# Designing a nanobody against a proteasome alpha subunit

The target is proteasome subunit alpha from Armatimonadota, or possibly one domain of it. The binding site is a mostly helical surface that mixes small and hydrophobic side chains with charged ones. The binder is a 126-residue nanobody, numbered sequentially along its chain instead of by an antibody scheme.

Target sequence: MITPYDWQEGIGNRAQYIEGKLTQGSPVIAVSLDSGILIYTRRRQSRKIFEVYDRLAFSAVGQQSDVEALRSAAVEFAHQEGFNRSEQDVTIQRLVTALSGPVKKAFSDFSAAPLVSRSLFTEVNESPDTDQFYVLDYDGDYAVSHFSAVVAGTHEQAEAAVTQLQDFDRTLDAAAASEKLRELWKTATEGSDEESKLGDLIEEAMHVDRSTAKENRFRLLEFKS

Starting nanobody: QVQLVESGGGPVEAGGSLRLSCAASGRTDDISTMAWFRQAPGKEREFLSVLLPALNYISIADSVKGRFTMSRDPAKITVYLQMNGLKPEDTAVYYCAASTRVLLSGYPFAGNYDDWGQGTQVTVSS

Folding the sequences together gives this model.
Amino acid sequence: MITPYDWQEGIGNRAQYIEGKLTQGSPVIAVSLDSGILIYTRRRQSRKIFEVYDRLAFSAVGQQSDVEALRSAAVEFAHQEGFNRSEQDVTIQRLVTALSGPVKKAFSDFSAAPLVSRSLFTEVNESPDTDQFYVLDYDGDYAVSHFSAVVAGTHEQAEAAVTQLQDFDRTLDAAAASEKLRELWKTATEGSDEESKLGDLIEEAMHVDRSTAKENRFRLLEFKS
Amino acid sequence: QVQLVESGGGPVEAGGSLRLSCAASGRTDDISTMAWFRQAPGKEREFLSVLLPALNYISIADSVKGRFTMSRDPAKITVYLQMNGLKPEDTAVYYCAASTRVLLSGYPFAGNYDDWGQGTQVTVSS
Repeated sequence: MITPYDWQEGIGNRAQYIEGKLTQGSPVIAVSLDSGILIYTRRRQSRKIFEVYDRLAFSAVGQQSDVEALRSAAVEFAHQEGFNRSEQDVTIQRLVTALSGPVKKAFSDFSAAPLVSRSLFTEVNESPDTDQFYVLDYDGDYAVSHFSAVVAGTHEQAEAAVTQLQDFDRTLDAAAASEKLRELWKTATEGSDEESKLGDLIEEAMHVDRSTAKENRFRLLEFKS
Repeated sequence: QVQLVESGGGPVEAGGSLRLSCAASGRTDDISTMAWFRQAPGKEREFLSVLLPALNYISIADSVKGRFTMSRDPAKITVYLQMNGLKPEDTAVYYCAASTRVLLSGYPFAGNYDDWGQGTQVTVSS
């Protein structure tokens, strides 16, 4: 039998465990441009930025197996909704709401390991001010924003990075914008273990084009080392 | 290509308990959703519980919440249904089902499952 005290202590310990695993994660930065949404991060060998559906993209900080589980569930939900309803009905709100419950349940179930993931979903829309960014945390809680979002190993890193995006020049093309996000990433990780590993990390960025049809909407940027 | 075998059914007195097992064999690495259903005489199949292993997620239908629990053996693709406080209205054939898809919103619907066991009879006497 679990008492209210045991529950509160268990939830706190679980949160501390997950936060400890996340602190070394490489930030993911997303911003609205006039041309679409640009998503930037640095990674080891495995890709971190993925298409989910026509207007929807995904990235995360966390353990690779847990992040992959969330990505796979997101893609499955989107396909089921598109088949059962219509492609226009597959929205970021429906997707994140559907994932929130299972993620919350996984967090509160002491009989299994929690999902170590802090996820970023993006939806490109008609204009930068209608783009949507959802951050889904490991406890199933989520936040919605416009124009930009950041997921990082700590909330403090994410908040600092978002603050620096307030006056971002949205008229920049993807290549120029990615150079700005590269500098922001470096500033956000300054003095952390991630900075000491900079030479081992690979740049990854995706431009999600606002006007292009589905097949050409998602473009991975190329970087020279 | 997945074979599912239920066991553990049988007669039980009201208020009693049973533990059902579902052993999976074949291409078990492809299993992404497993569920328990039941079908009483003259009724439609009723969803009872689901496991989404990739998300460490288990959900129990409201009609049996508090009495039934679902669990798994992490070393094997075997799932269990622990049934406590059994009532005569729990009399049914109990089925295990599996899908290769992660059925996030579709898991209550029997039509979304590719593979089914033969079922095990549970009979609760008063």

All structures and binding effects described here come from computation, and none is measured.

At the start, the nanobody's CDR2 sets L55 against target A69, N56 against target A112 and A113, and Y57 against target P102 and K105. In CDR3, R101 forms a salt bridge with target E76, V102 touches target A73, L104 lies on target F77, A98 and L99, and S105 also meets F77. Every substitution is made in the nanobody, and each mutant is built from, and compared with, the best design so far.

1. N56I is predicted to weaken binding. The CDR2 asparagine rests on target A112 and hydrogen-bonds to the backbone of A113. An isoleucine side chain cannot make that bond, which may explain the loss, although the mutant cannot be placed reliably on the target. N56 stays.

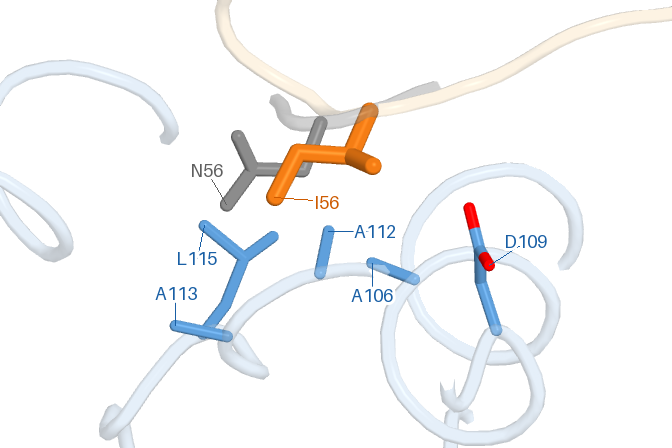
N56I near target A112, A113 and L115, with the old side chain in gray, the new one in orange and target residues in blue. Here and below, any dashes link polar atoms that lie close in one sampled model; some don't hold up in repeat predictions, and the text doesn't count them.

2. S105E outperforms the starting design in silico. Like serine, glutamate at this CDR3 position lies against target F77, but it also forms a salt bridge with target R94. Its length and negative charge plausibly let it reach a partner that serine leaves unused. E105 is carried forward.

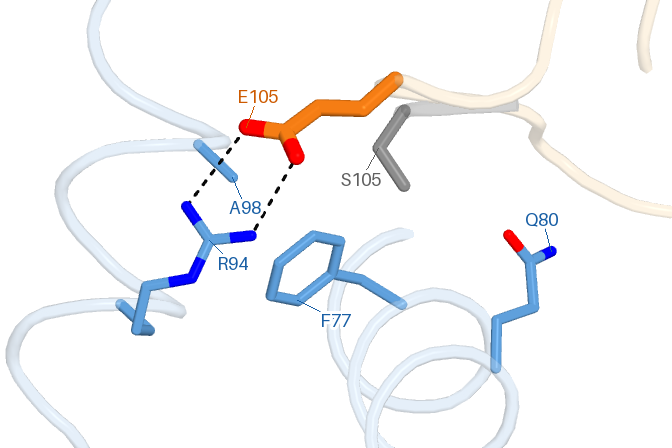
S105E with target F77, Q80, R94 and A98.

3. For L103V, the predicted effect is strongly negative. This CDR3 leucine only grazes target Q80, and the valine mutant has no dependable pose. So slight a contact does not explain so large a loss. L103 is kept.

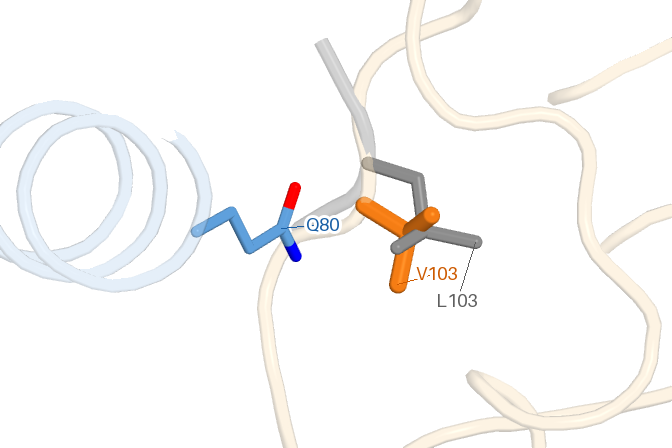
L103V beside target Q80.

4. L104I is predicted to destabilize the complex. The CDR3 leucine sits in a hydrophobic patch formed by target A73, F77, A98 and L99, while the mutant's placement is uncertain. Isoleucine has the same volume but branches closer to the backbone, so shape probably matters here. Leucine remains.

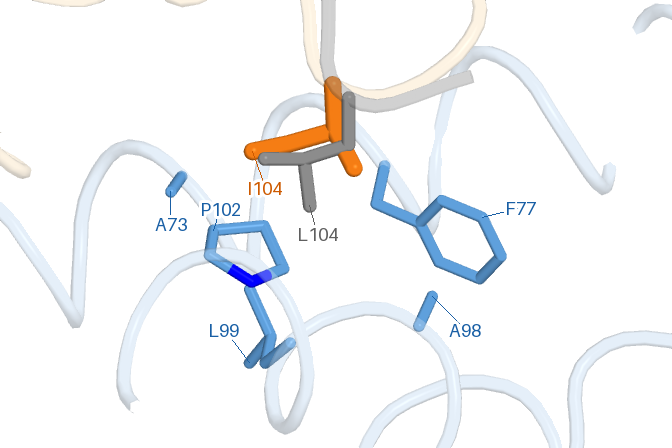
L104I among target A73, F77, A98, L99 and P102.

5. L103S scores far below the best design so far. A small polar residue replaces the leucine that brushes target Q80, and no trustworthy pose emerges. Since valine also fares badly, leucine may support the conformation of CDR3, though the target contacts cannot establish this. L103 again stays.

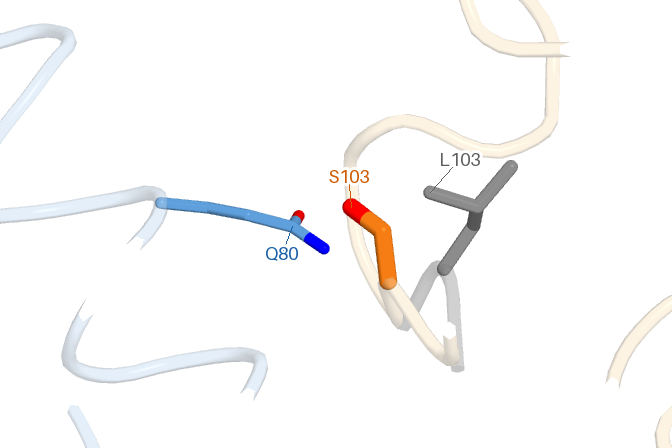
L103S near target Q80, with the mutant laid onto the earlier design's pose.

6. L104F is predicted to weaken binding sharply. The leucine's contacts with target A73, F77, A98 and L99 give way to an unresolved binding mode. Phenylalanine is hydrophobic too, but its rigid ring may be too bulky for a patch that also disfavors isoleucine. The substitution is dropped.

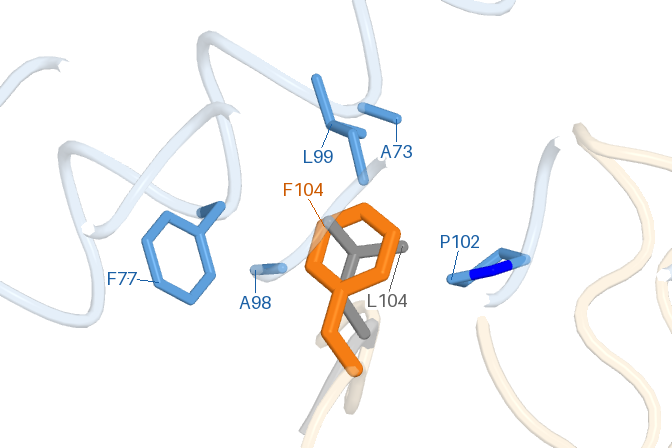
L104F with target A73, F77, A98, L99 and P102.

7. E105D underperforms by a wide margin in silico. Glutamate lies along target F77 and pairs with R94, whereas the aspartate mutant cannot be positioned with confidence. Aspartate keeps the charge but is one methylene shorter, so it may miss the arginine and hold its carboxylate too near the aromatic ring. E105 is retained.

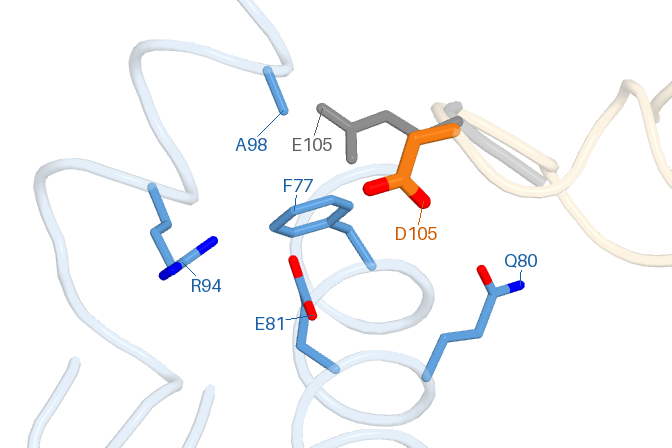
E105D with target F77, Q80, E81, R94 and A98.

8. The predicted effect of S32K/V102I is positive. In CDR1, neither serine nor lysine at position 32 makes a steady target contact. In CDR3, isoleucine keeps valine's contacts with target A73 and E76 and extends to S72. Its extra carbon may improve packing, but neither substitution is tested alone, so the gain belongs to the pair. Both are carried forward.

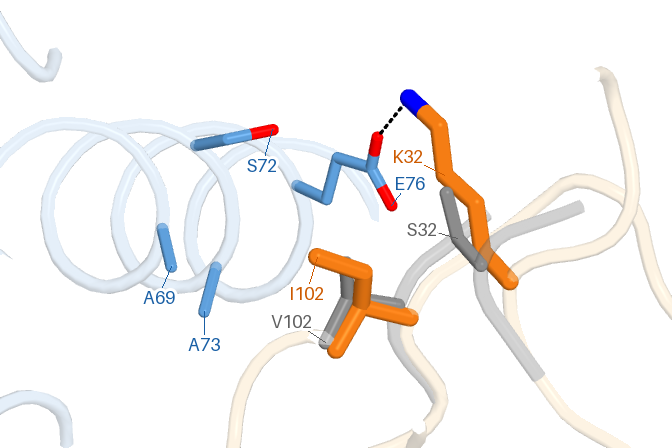
The S32K/V102I mutant with target A69, S72, A73 and E76.

9. T100S scores about level with the best design so far. Neither residue at this CDR3 position touches the target consistently, which fits a neutral result, although the nanobody's I102 loses its contact with target E76. T100 is left in place.

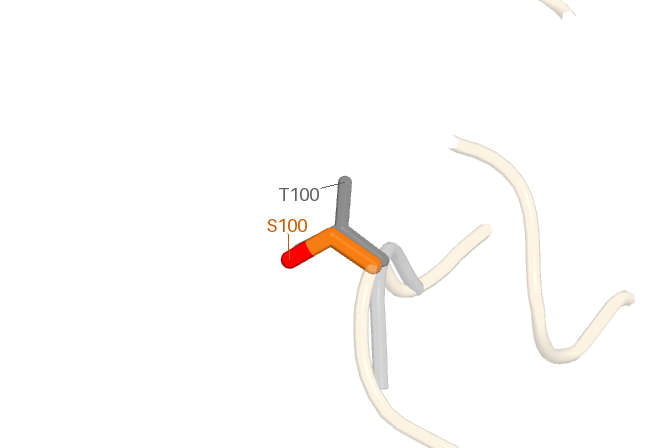
T100S, with no target residue close enough to be drawn.

10. A54L is predicted to stabilize the complex. The CDR2 alanine hardly reaches target A69 and L115, whereas leucine lies against S72, A73 and E76, and the pose shifts. Nanobody K32 now meets target E76, and nanobody L55 leaves target L115 and gains L70 and A73. Hydrogen bonds from nanobody N56 to the target A113 backbone, and from the nanobody I58 backbone to target K105, disappear. Closer packing on the helix appears to outweigh them, and L54 is adopted.

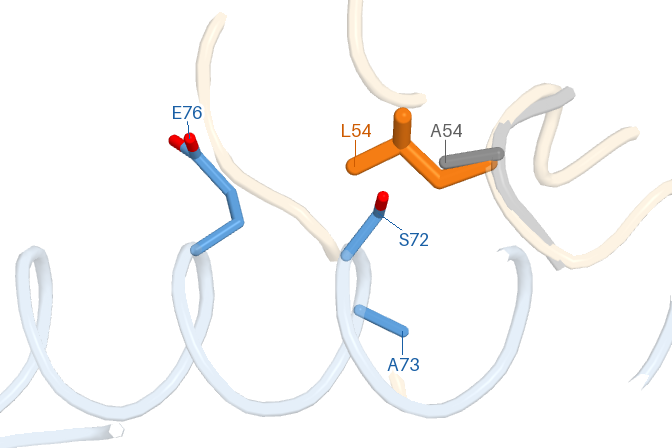
A54L with target S72, A73 and E76, with the old binder laid onto the new pose.

11. L104I, now made in the L54 background, underperforms in silico. Leucine touches target F77, A98, L99 and P102, but isoleucine keeps only F77 and A98. The pose moves, restoring the N56 and I58 hydrogen bonds and bringing nanobody I102 against target S72. Meanwhile nanobody K32 loses target E76, and L54 loses both S72 and E76. This supports the inference that leucine's shape fills the patch better, and L104 stays.

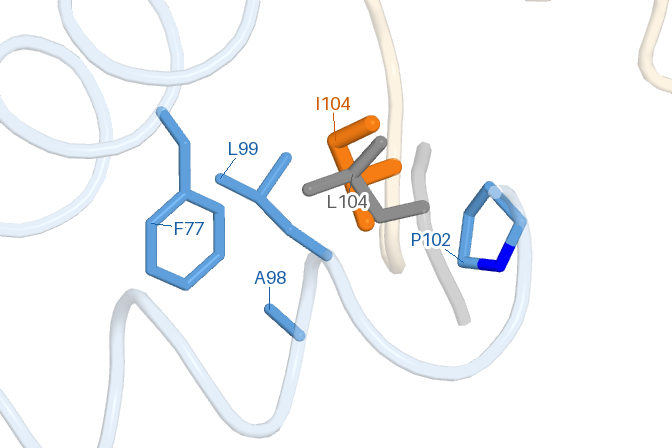
L104I with target F77, A98, L99 and P102.

12. L54F is predicted to destabilize the complex severely. Leucine fits against target S72, A73 and E76, while the phenylalanine mutant yields no reliable arrangement. Taken with the alanine result, this suggests room for a medium aliphatic side chain but not for a ring. L54 is kept.

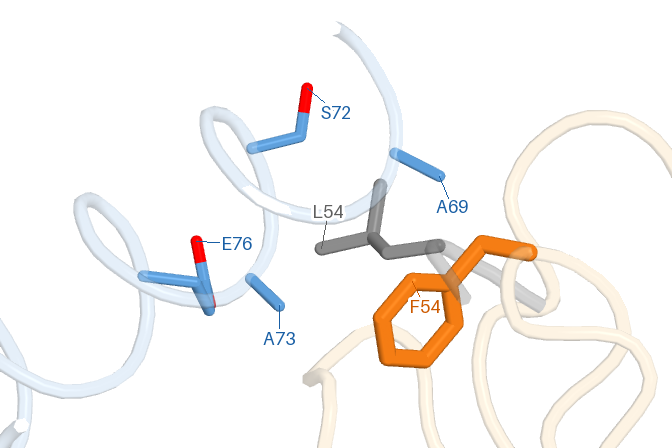
L54F with target A69, S72, A73 and E76.

13. L55Y scores far below the best design so far. This CDR2 leucine nestles against target L70 and A73, and the tyrosine mutant's pose is uncertain. A larger ring bearing a polar hydroxyl probably suits this nonpolar spot poorly. L55 remains.

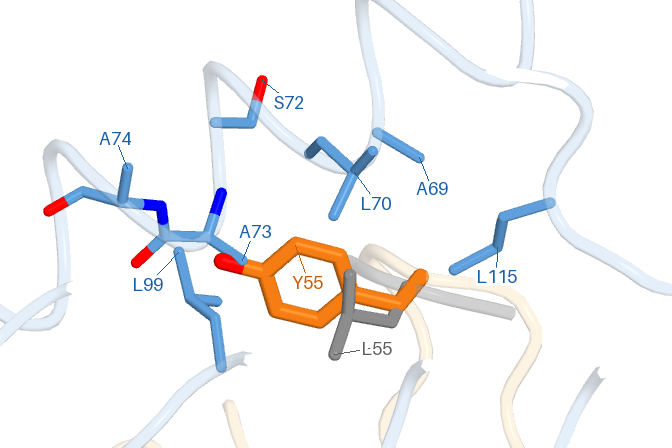
L55Y near target A69, L70, A73 and L99, with the mutant laid onto the earlier design's pose.

14. Y57F is predicted to strengthen binding. Both rings at this CDR2 position lie on target P102, K105 and A106, so the contacts do not explain the gain. One possibility is that the tyrosine hydroxyl gives up water without finding a good partner. F57 is carried forward.

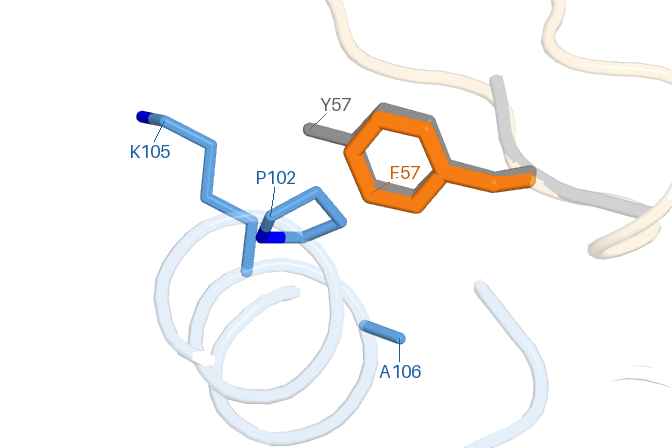
Y57F with target P102, K105 and A106.

The best design overall is S32K/A54L/Y57F/V102I/S105E. It scores far above the starting nanobody in silico, and its interface is predicted with confidence.

Final nanobody: QVQLVESGGGPVEAGGSLRLSCAASGRTDDIKTMAWFRQAPGKEREFLSVLLPLLNFISIADSVKGRFTMSRDPAKITVYLQMNGLKPEDTAVYYCAASTRILLEGYPFAGNYDDWGQGTQVTVSS

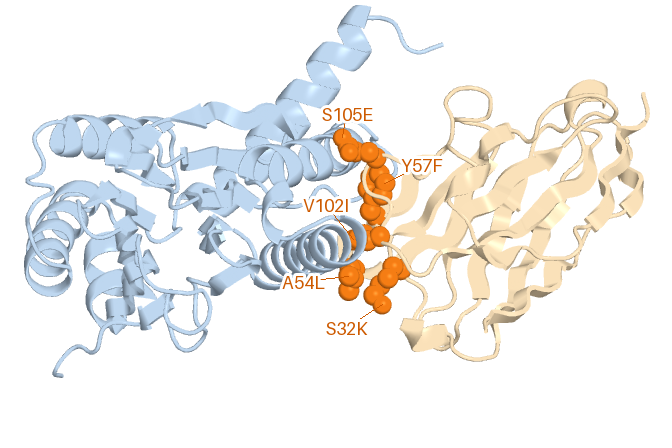
The whole final complex, with the target in pale blue, the nanobody in pale orange and the side chains that differ from the start as orange spheres.

For this target, the predictions favor closely fitted hydrophobic side chains from CDR2 and CDR3. Leucine is preferred at nanobody position 104, against target F77, A98, L99 and P102; at 54, against target S72 and E76; and at 55, against target L70 and A73. Phenylalanine at 57 suits the surface formed by target P102, K105 and A106. Nanobody I102 covers target A73, E76 and F77 and hydrogen-bonds through its backbone to Q80, while nanobody K32 touches target E76, though these two substitutions are supported only as a pair.

Glutamate is favored at nanobody position 105, but in the final model it rests on target A98 without the R94 salt bridge, so that bridge may not be its whole value. Nanobody R101 likewise ends up against target Q80, without its initial salt bridge. The predictions also favor keeping L103 and N56, and they argue against aromatic rings at 54, 55 and 104, isoleucine at 56 or 104, valine or serine at 103, and aspartate at 105.